The target was a bacterial Trp-rich protein of the TIGR02450 family. Its binding site lay across strands rich in aromatic side chains, bordered by polar loops and a short stretch of helix.

Target sequence: MAKKKQKFPYLVGSKWTAQQKVDGWRHFVVVNRKNEGKWLFAEMVAACDPNVRFWLNAKLLKDRSQWQAGWQSLKDLAELNELATGEY

Starting minibinder, 63 residues: QETEKERKVREIKELIERLKAQGKFKKAKFVEYSLRGLGPPPNLISLESLDEMLELVRDFLSQ

This is the structural model for those sequences.
Amino acid sequence: MAKKKQKFPYLVGSKWTAQQKVDGWRHFVVVNRKNEGKWLFAEMVAACDPNVRFWLNAKLLKDRSQWQAGWQSLKDLAELNELATGEY
Amino acid sequence: QETEKERKVREIKELIERLKAQGKFKKAKFVEYSLRGLGPPPNLISLESLDEMLELVRDFLSQ
């Protein structure tokens, strides 16, 4: 369904925290977007290193096992993950 | 012994190589980076995300 790709209003400029480090970093910002066929990709750039950048299938940002919205500290990320699982 | 997640990651990697063999290097790079953006060991990746990646790479191969 093509509508899924268009559910990302405000994708460019959005901030994300990787659950596991990607190329040594956890905090990323989306600086660009691109369609390849029916697929939407977000260009992710590390907050502290502009040379660390890659394209990501934007649907994967909705997977909380891999990404959390916003730039989260490790403490806040752990708390958000505990709330999602119901474990303390 | 290989888990379902590990098998799907292996299949995605094999299909990426098929994209490269077809000369679709830009598309292969998009899939590679999306897979790498899921972080280290695949046991943290949801099956839903892996299935999404499989659909992506299969669609690219069909073009």

Everything said here about binding, structures and outcomes alike, came from computational prediction rather than measurement.

The binder's second helix lay along target F54, W55 and L56, and its third helix covered target W39 and F41. The loop between them reached target Q20, D63 and Q66. Each variant was built on and compared with the current lead, initially the starting design.

Y33K replaced a second-helix tyrosine that rested against target F54. The mutation was expected to reduce affinity sharply. No reliable binding arrangement emerged, so any explanation is tentative, but a positive charge may have been unwelcome beside that ring and nearby target R53.

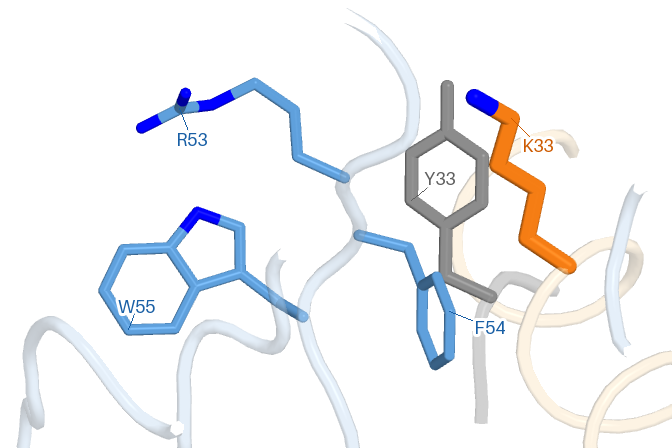
Binder mutation Y33K, with the old side chain in gray, the new one in orange, and target R53, F54 and W55 in blue. These views use one predicted model apiece and draw its polar contacts as dashes; a bond that most other predictions lack is treated as absent in the text.

In the binder's connecting loop, S46K changed a serine that hydrogen-bonded to target D63. Predicted affinity fell, and the binder could not be placed with confidence. Although lysine complements aspartate in charge, it was probably too long to reproduce the close hydroxyl contact.

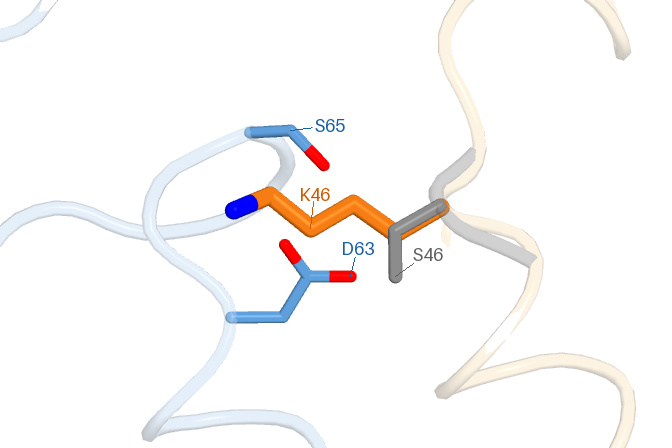
S46K overlaid on the current lead's pose, near target D63 and S65.

Binder L56, in the third helix, sat against target W39 and F41. With L56W, a large loss of affinity was expected. The complex was left poorly defined, plausibly because an indole could not fit where leucine had nestled between the rings.

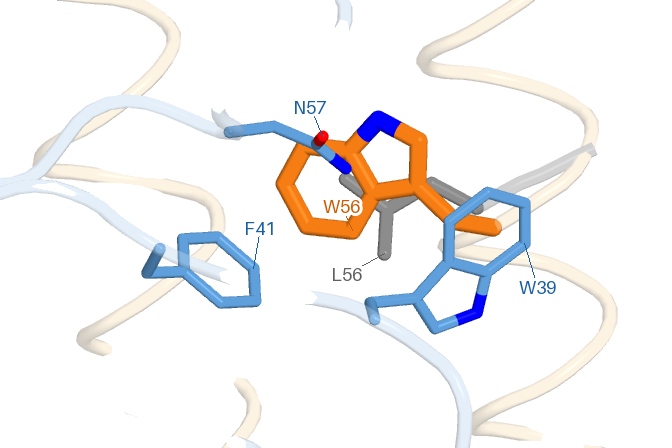
Binder L56W beside target W39, F41 and N57.

S46N put an amide in place of the binder hydroxyl that bonded to target D63. This was expected to reduce affinity, and it gave no dependable pose. Asparagine can also donate hydrogen bonds, so serine's small size and geometry seemed to matter beyond polarity alone.

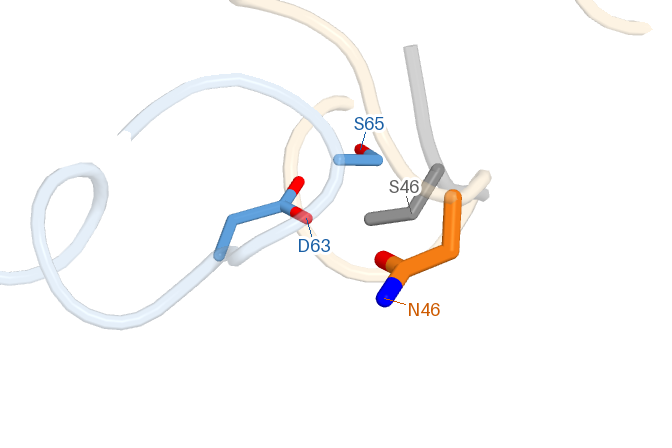
S46N superimposed on the current lead's pose, with target D63 and S65.

G37V added a branched side chain to the second helix, where glycine only grazed target V22, F54, L56 and W67. Modelled affinity dropped steeply. No trustworthy contacts could be assigned, but the helix probably approached the target too closely here to accommodate valine.

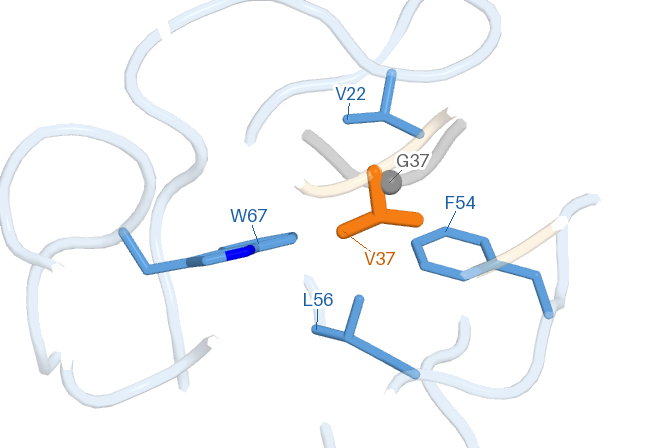
G37V laid onto the current lead's pose among target V22, F54, L56 and W67.

Near the end of the third helix, D59V replaced an aspartate that both leaned on target W39 and hydrogen-bonded to it. The variant was expected to bind far more weakly, and its placement was uncertain. Valine's side chain cannot accept a hydrogen bond from the indole NH, which likely contributed.

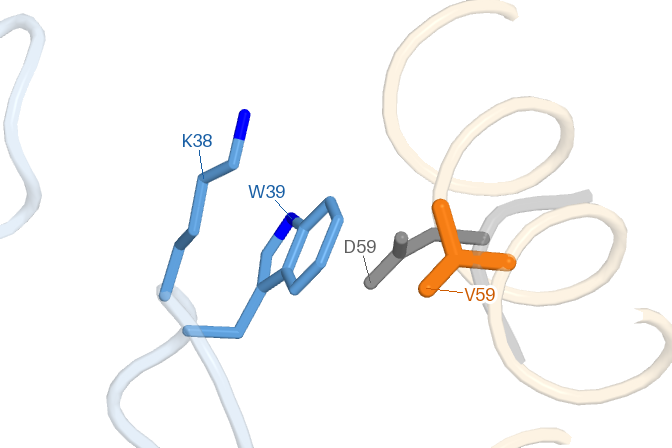
D59V next to target K38 and W39.

G37Q tried a longer, polar side chain at the binder glycine that skimmed target V22, F54, L56 and W67. A severe reduction in affinity was predicted, with no convincing complex. Crowding was again plausible, perhaps compounded by burying an amide among hydrophobic groups.

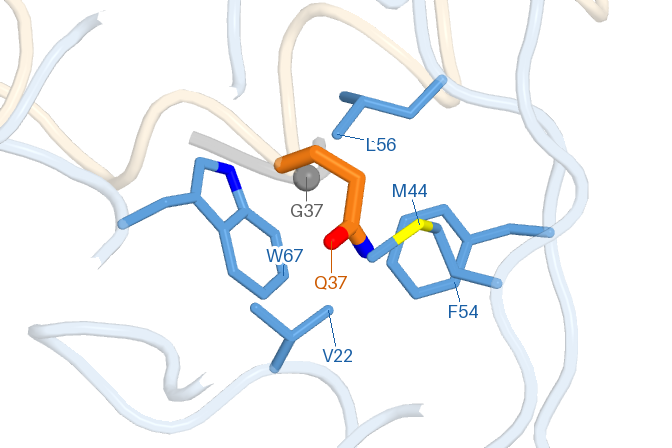
G37Q overlaid on the current lead's pose, with target V22, M44, F54, L56 and W67.

Binder F60 lay against target E36, W39 and F41, and F60S exchanged its ring for a hydroxyl. This was expected to reduce affinity greatly. The binder had no well-defined position, suggesting that the ring had helped anchor the end of the third helix.

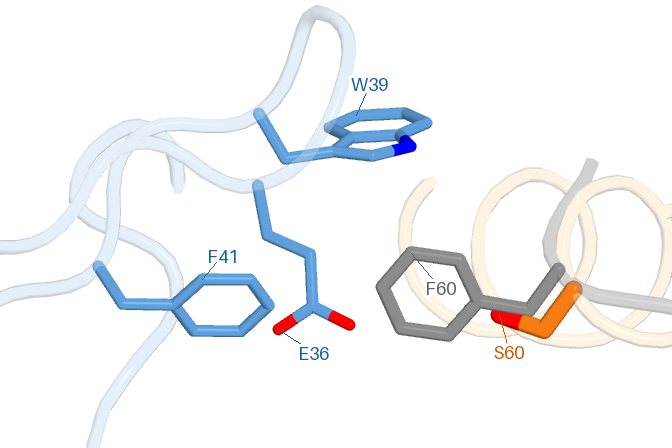
F60S facing target E36, W39 and F41.

E52I changed a third-helix glutamate that touched target W39 and K59 and formed a salt bridge with the latter. The mutation was expected to enhance affinity substantially. Isoleucine gave up the salt bridge and the W39 contact, settling against target K59 and L60. A nonpolar group apparently suited the leucine and the lysine's hydrocarbon stem better than a charge did. This variant became the current lead.

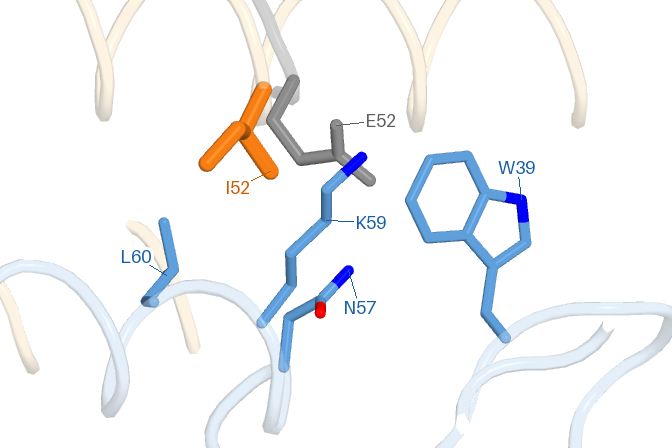
E52I with target W39, N57, K59 and L60.

On that background, G37L replaced the glycine lying lightly against target V22, F54, L56 and W67. Computed affinity declined. Leucine reached target L56, L60 and W67, while binder R36 met target F54 and binder I45 met target Q66. However, binder S34 lost its contacts with target W55, L56 and N57, so the added bulk may have levered the helix off the strand.

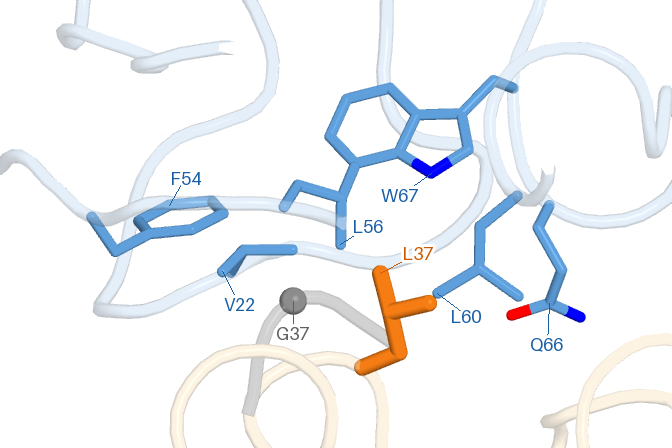
G37L among target V22, F54, L56, L60, Q66 and W67.

S34H altered that second-helix serine, which touched target L56, hydrogen-bonded to the backbone of target N57, and shared a backbone-to-backbone bond with target W55. Affinity was expected to fall markedly. Histidine kept the N57 bond and contacted target F41, L56 and N57, but the W55 bond disappeared. The binder's loop gained contacts with target D63, S65 and Q66, while binder F30 and D59 lost packing against target E36 and W39, respectively. The larger residue probably shifted how the binder sat.

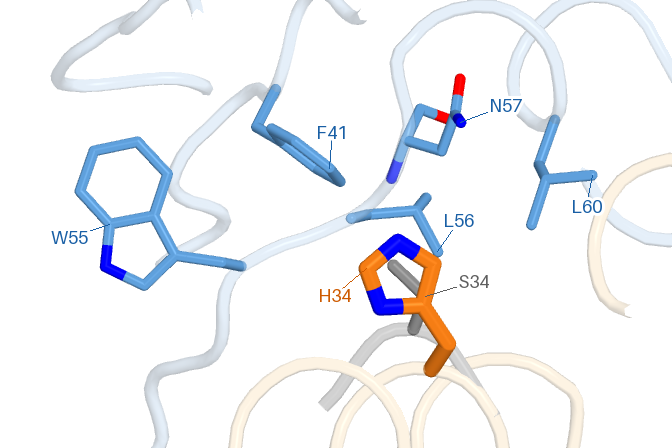
S34H beside target F41, W55, L56, N57 and L60.

D59E lengthened the binder aspartate that lay against target W39 and hydrogen-bonded to it. The predicted result was a large reduction in affinity. Glutamate retained the bond but not the packing, and binder F60 lost touch with target E36. Together with D59V, this suggested a need for a hydrogen-bond acceptor with aspartate's short reach.

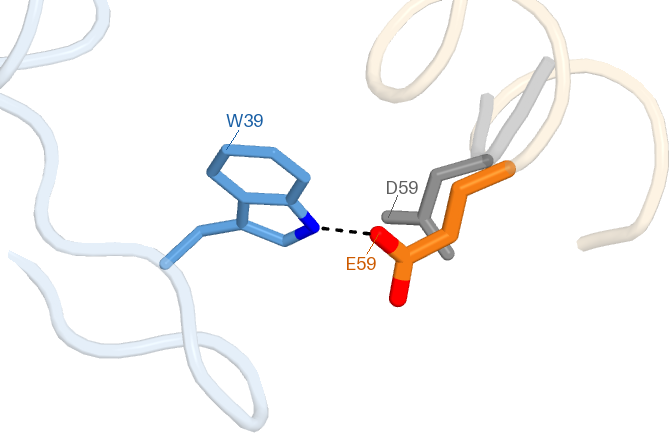
D59E at target W39, with the earlier binder laid onto the new pose.

In the binder's loop, L44Y replaced a leucine that contacted target Q20 and bonded through its backbone to target Q66. It was expected to reduce affinity. Tyrosine preserved both interactions, and the only loss was between binder M53 and target L60, so the contacts offered no clear explanation.

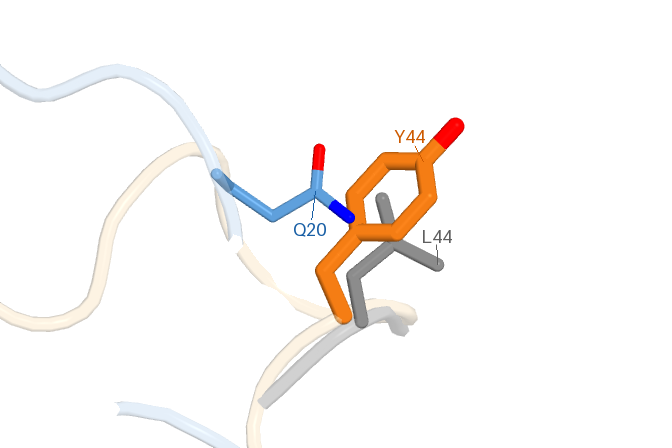
L44Y next to target Q20.

P41D changed a loop proline that had no persistent contact with the target. Here the prediction was enhanced affinity. The backbones of binder D41 and L38 now hydrogen-bonded to target Q20, and that of binder G37 to target W67. Binder S34 lost its contacts with target W55 and L56, and binder M53 left target L60. Removing proline frees a backbone NH and relaxes the chain, which may have mattered more than the added charge. P41D joined E52I in the current lead.

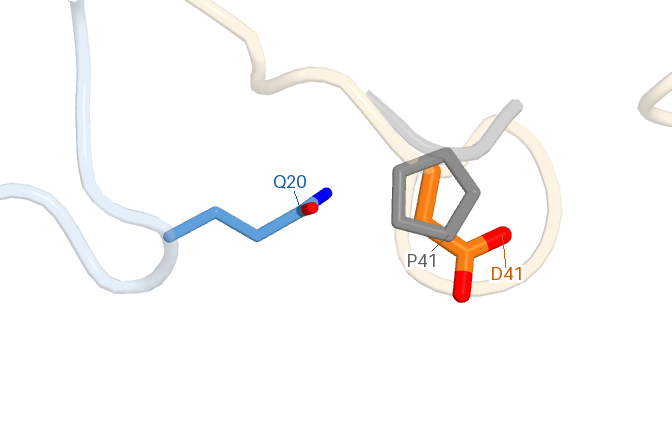
P41D alongside target Q20.

Binder S34, now bonded only to the backbone of target N57, was changed in S34N. This variant was expected to lose much of its affinity. Asparagine contacted target F41, L56 and N57 and bonded to the W55 and N57 backbones. Elsewhere, binder K26 and F30 parted from target E36, and binder G37 lost its bond to target W67. As with histidine, a larger residue seemed to gain local contacts at the expense of the wider fit.

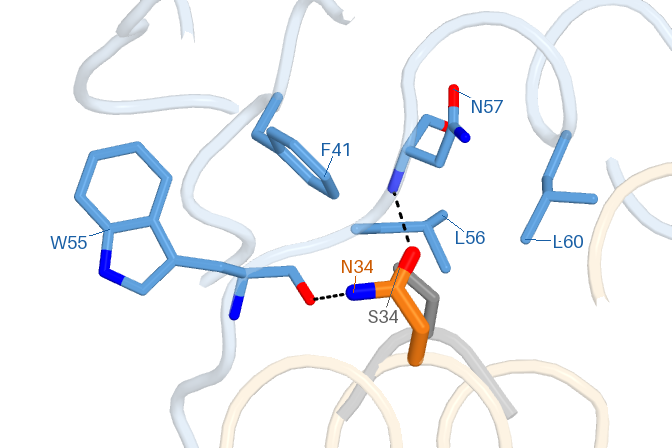
S34N with target F41, W55, L56, N57 and L60.

Y33Q put glutamine in place of the binder tyrosine resting on target F54. The mutation was expected to enhance affinity. Glutamine still met F54, and it also touched target W55 and hydrogen-bonded to its backbone, while binder S34 regained its contacts with target W55 and L56. A neutral amide probably suited the exposed strand edge in a way that lysine had not, although those variants had different backgrounds. Y33Q was carried into the current lead.

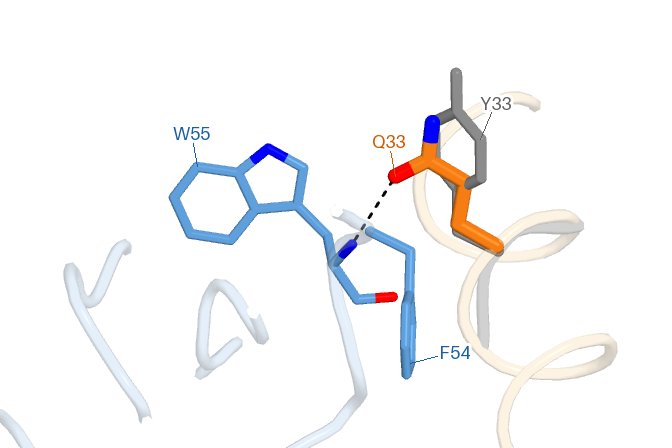
Y33Q against target F54 and W55.

F30M replaced a second-helix phenylalanine spanning target K34, E36, F41 and W55. Expected affinity was essentially unchanged. Methionine kept all those partners except E36, and binder S34 gained a hydrogen bond to the backbone of target W55. A flexible hydrophobic chain apparently did much of the ring's job, but the current lead retained F30.

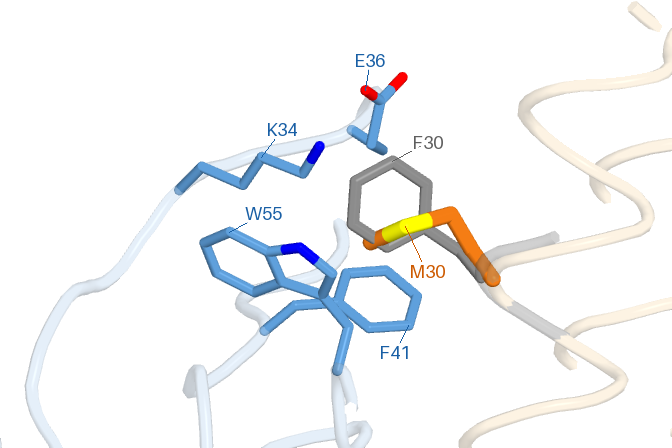
F30M among target K34, E36, F41 and W55.

The best design overall combined Y33Q, P41D and E52I. Its interface was modelled with confidence, and its predicted affinity was far higher than that of the starting design.

Final sequence: QETEKERKVREIKELIERLKAQGKFKKAKFVEQSLRGLGPDPNLISLESLDIMLELVRDFLSQ

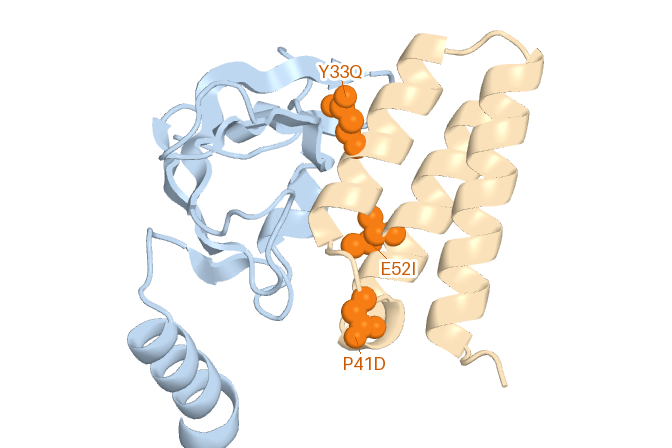
The final complex, with the target in pale blue, the binder in pale orange, and the side chains from Y33Q, P41D and E52I as orange spheres.

For this target, the predictions favored hydrophobic cover over the aromatic strands: a well-fitted leucine at binder position 56 and phenylalanine at 60 against target W39 and F41, with phenylalanine or methionine at binder position 30. They also favored a nonpolar residue at binder position 52, facing target K59 and L60. Along the second helix, they preferred a neutral amide at 33, a small serine at 34 and glycine at 37, which likely let the binder lie close to the target's strand.

The preferred polar contacts were short and precise: binder S46 to target D63, binder D59 to target W39, and a loop backbone able to reach target Q20, with aspartate rather than proline at 41. On the binder, the predictions argued against extra bulk at 34, 37, 44, 46 or 56, lysine at 33, a small polar residue at 60, and either lengthening or removing the carboxylate side chain at 59.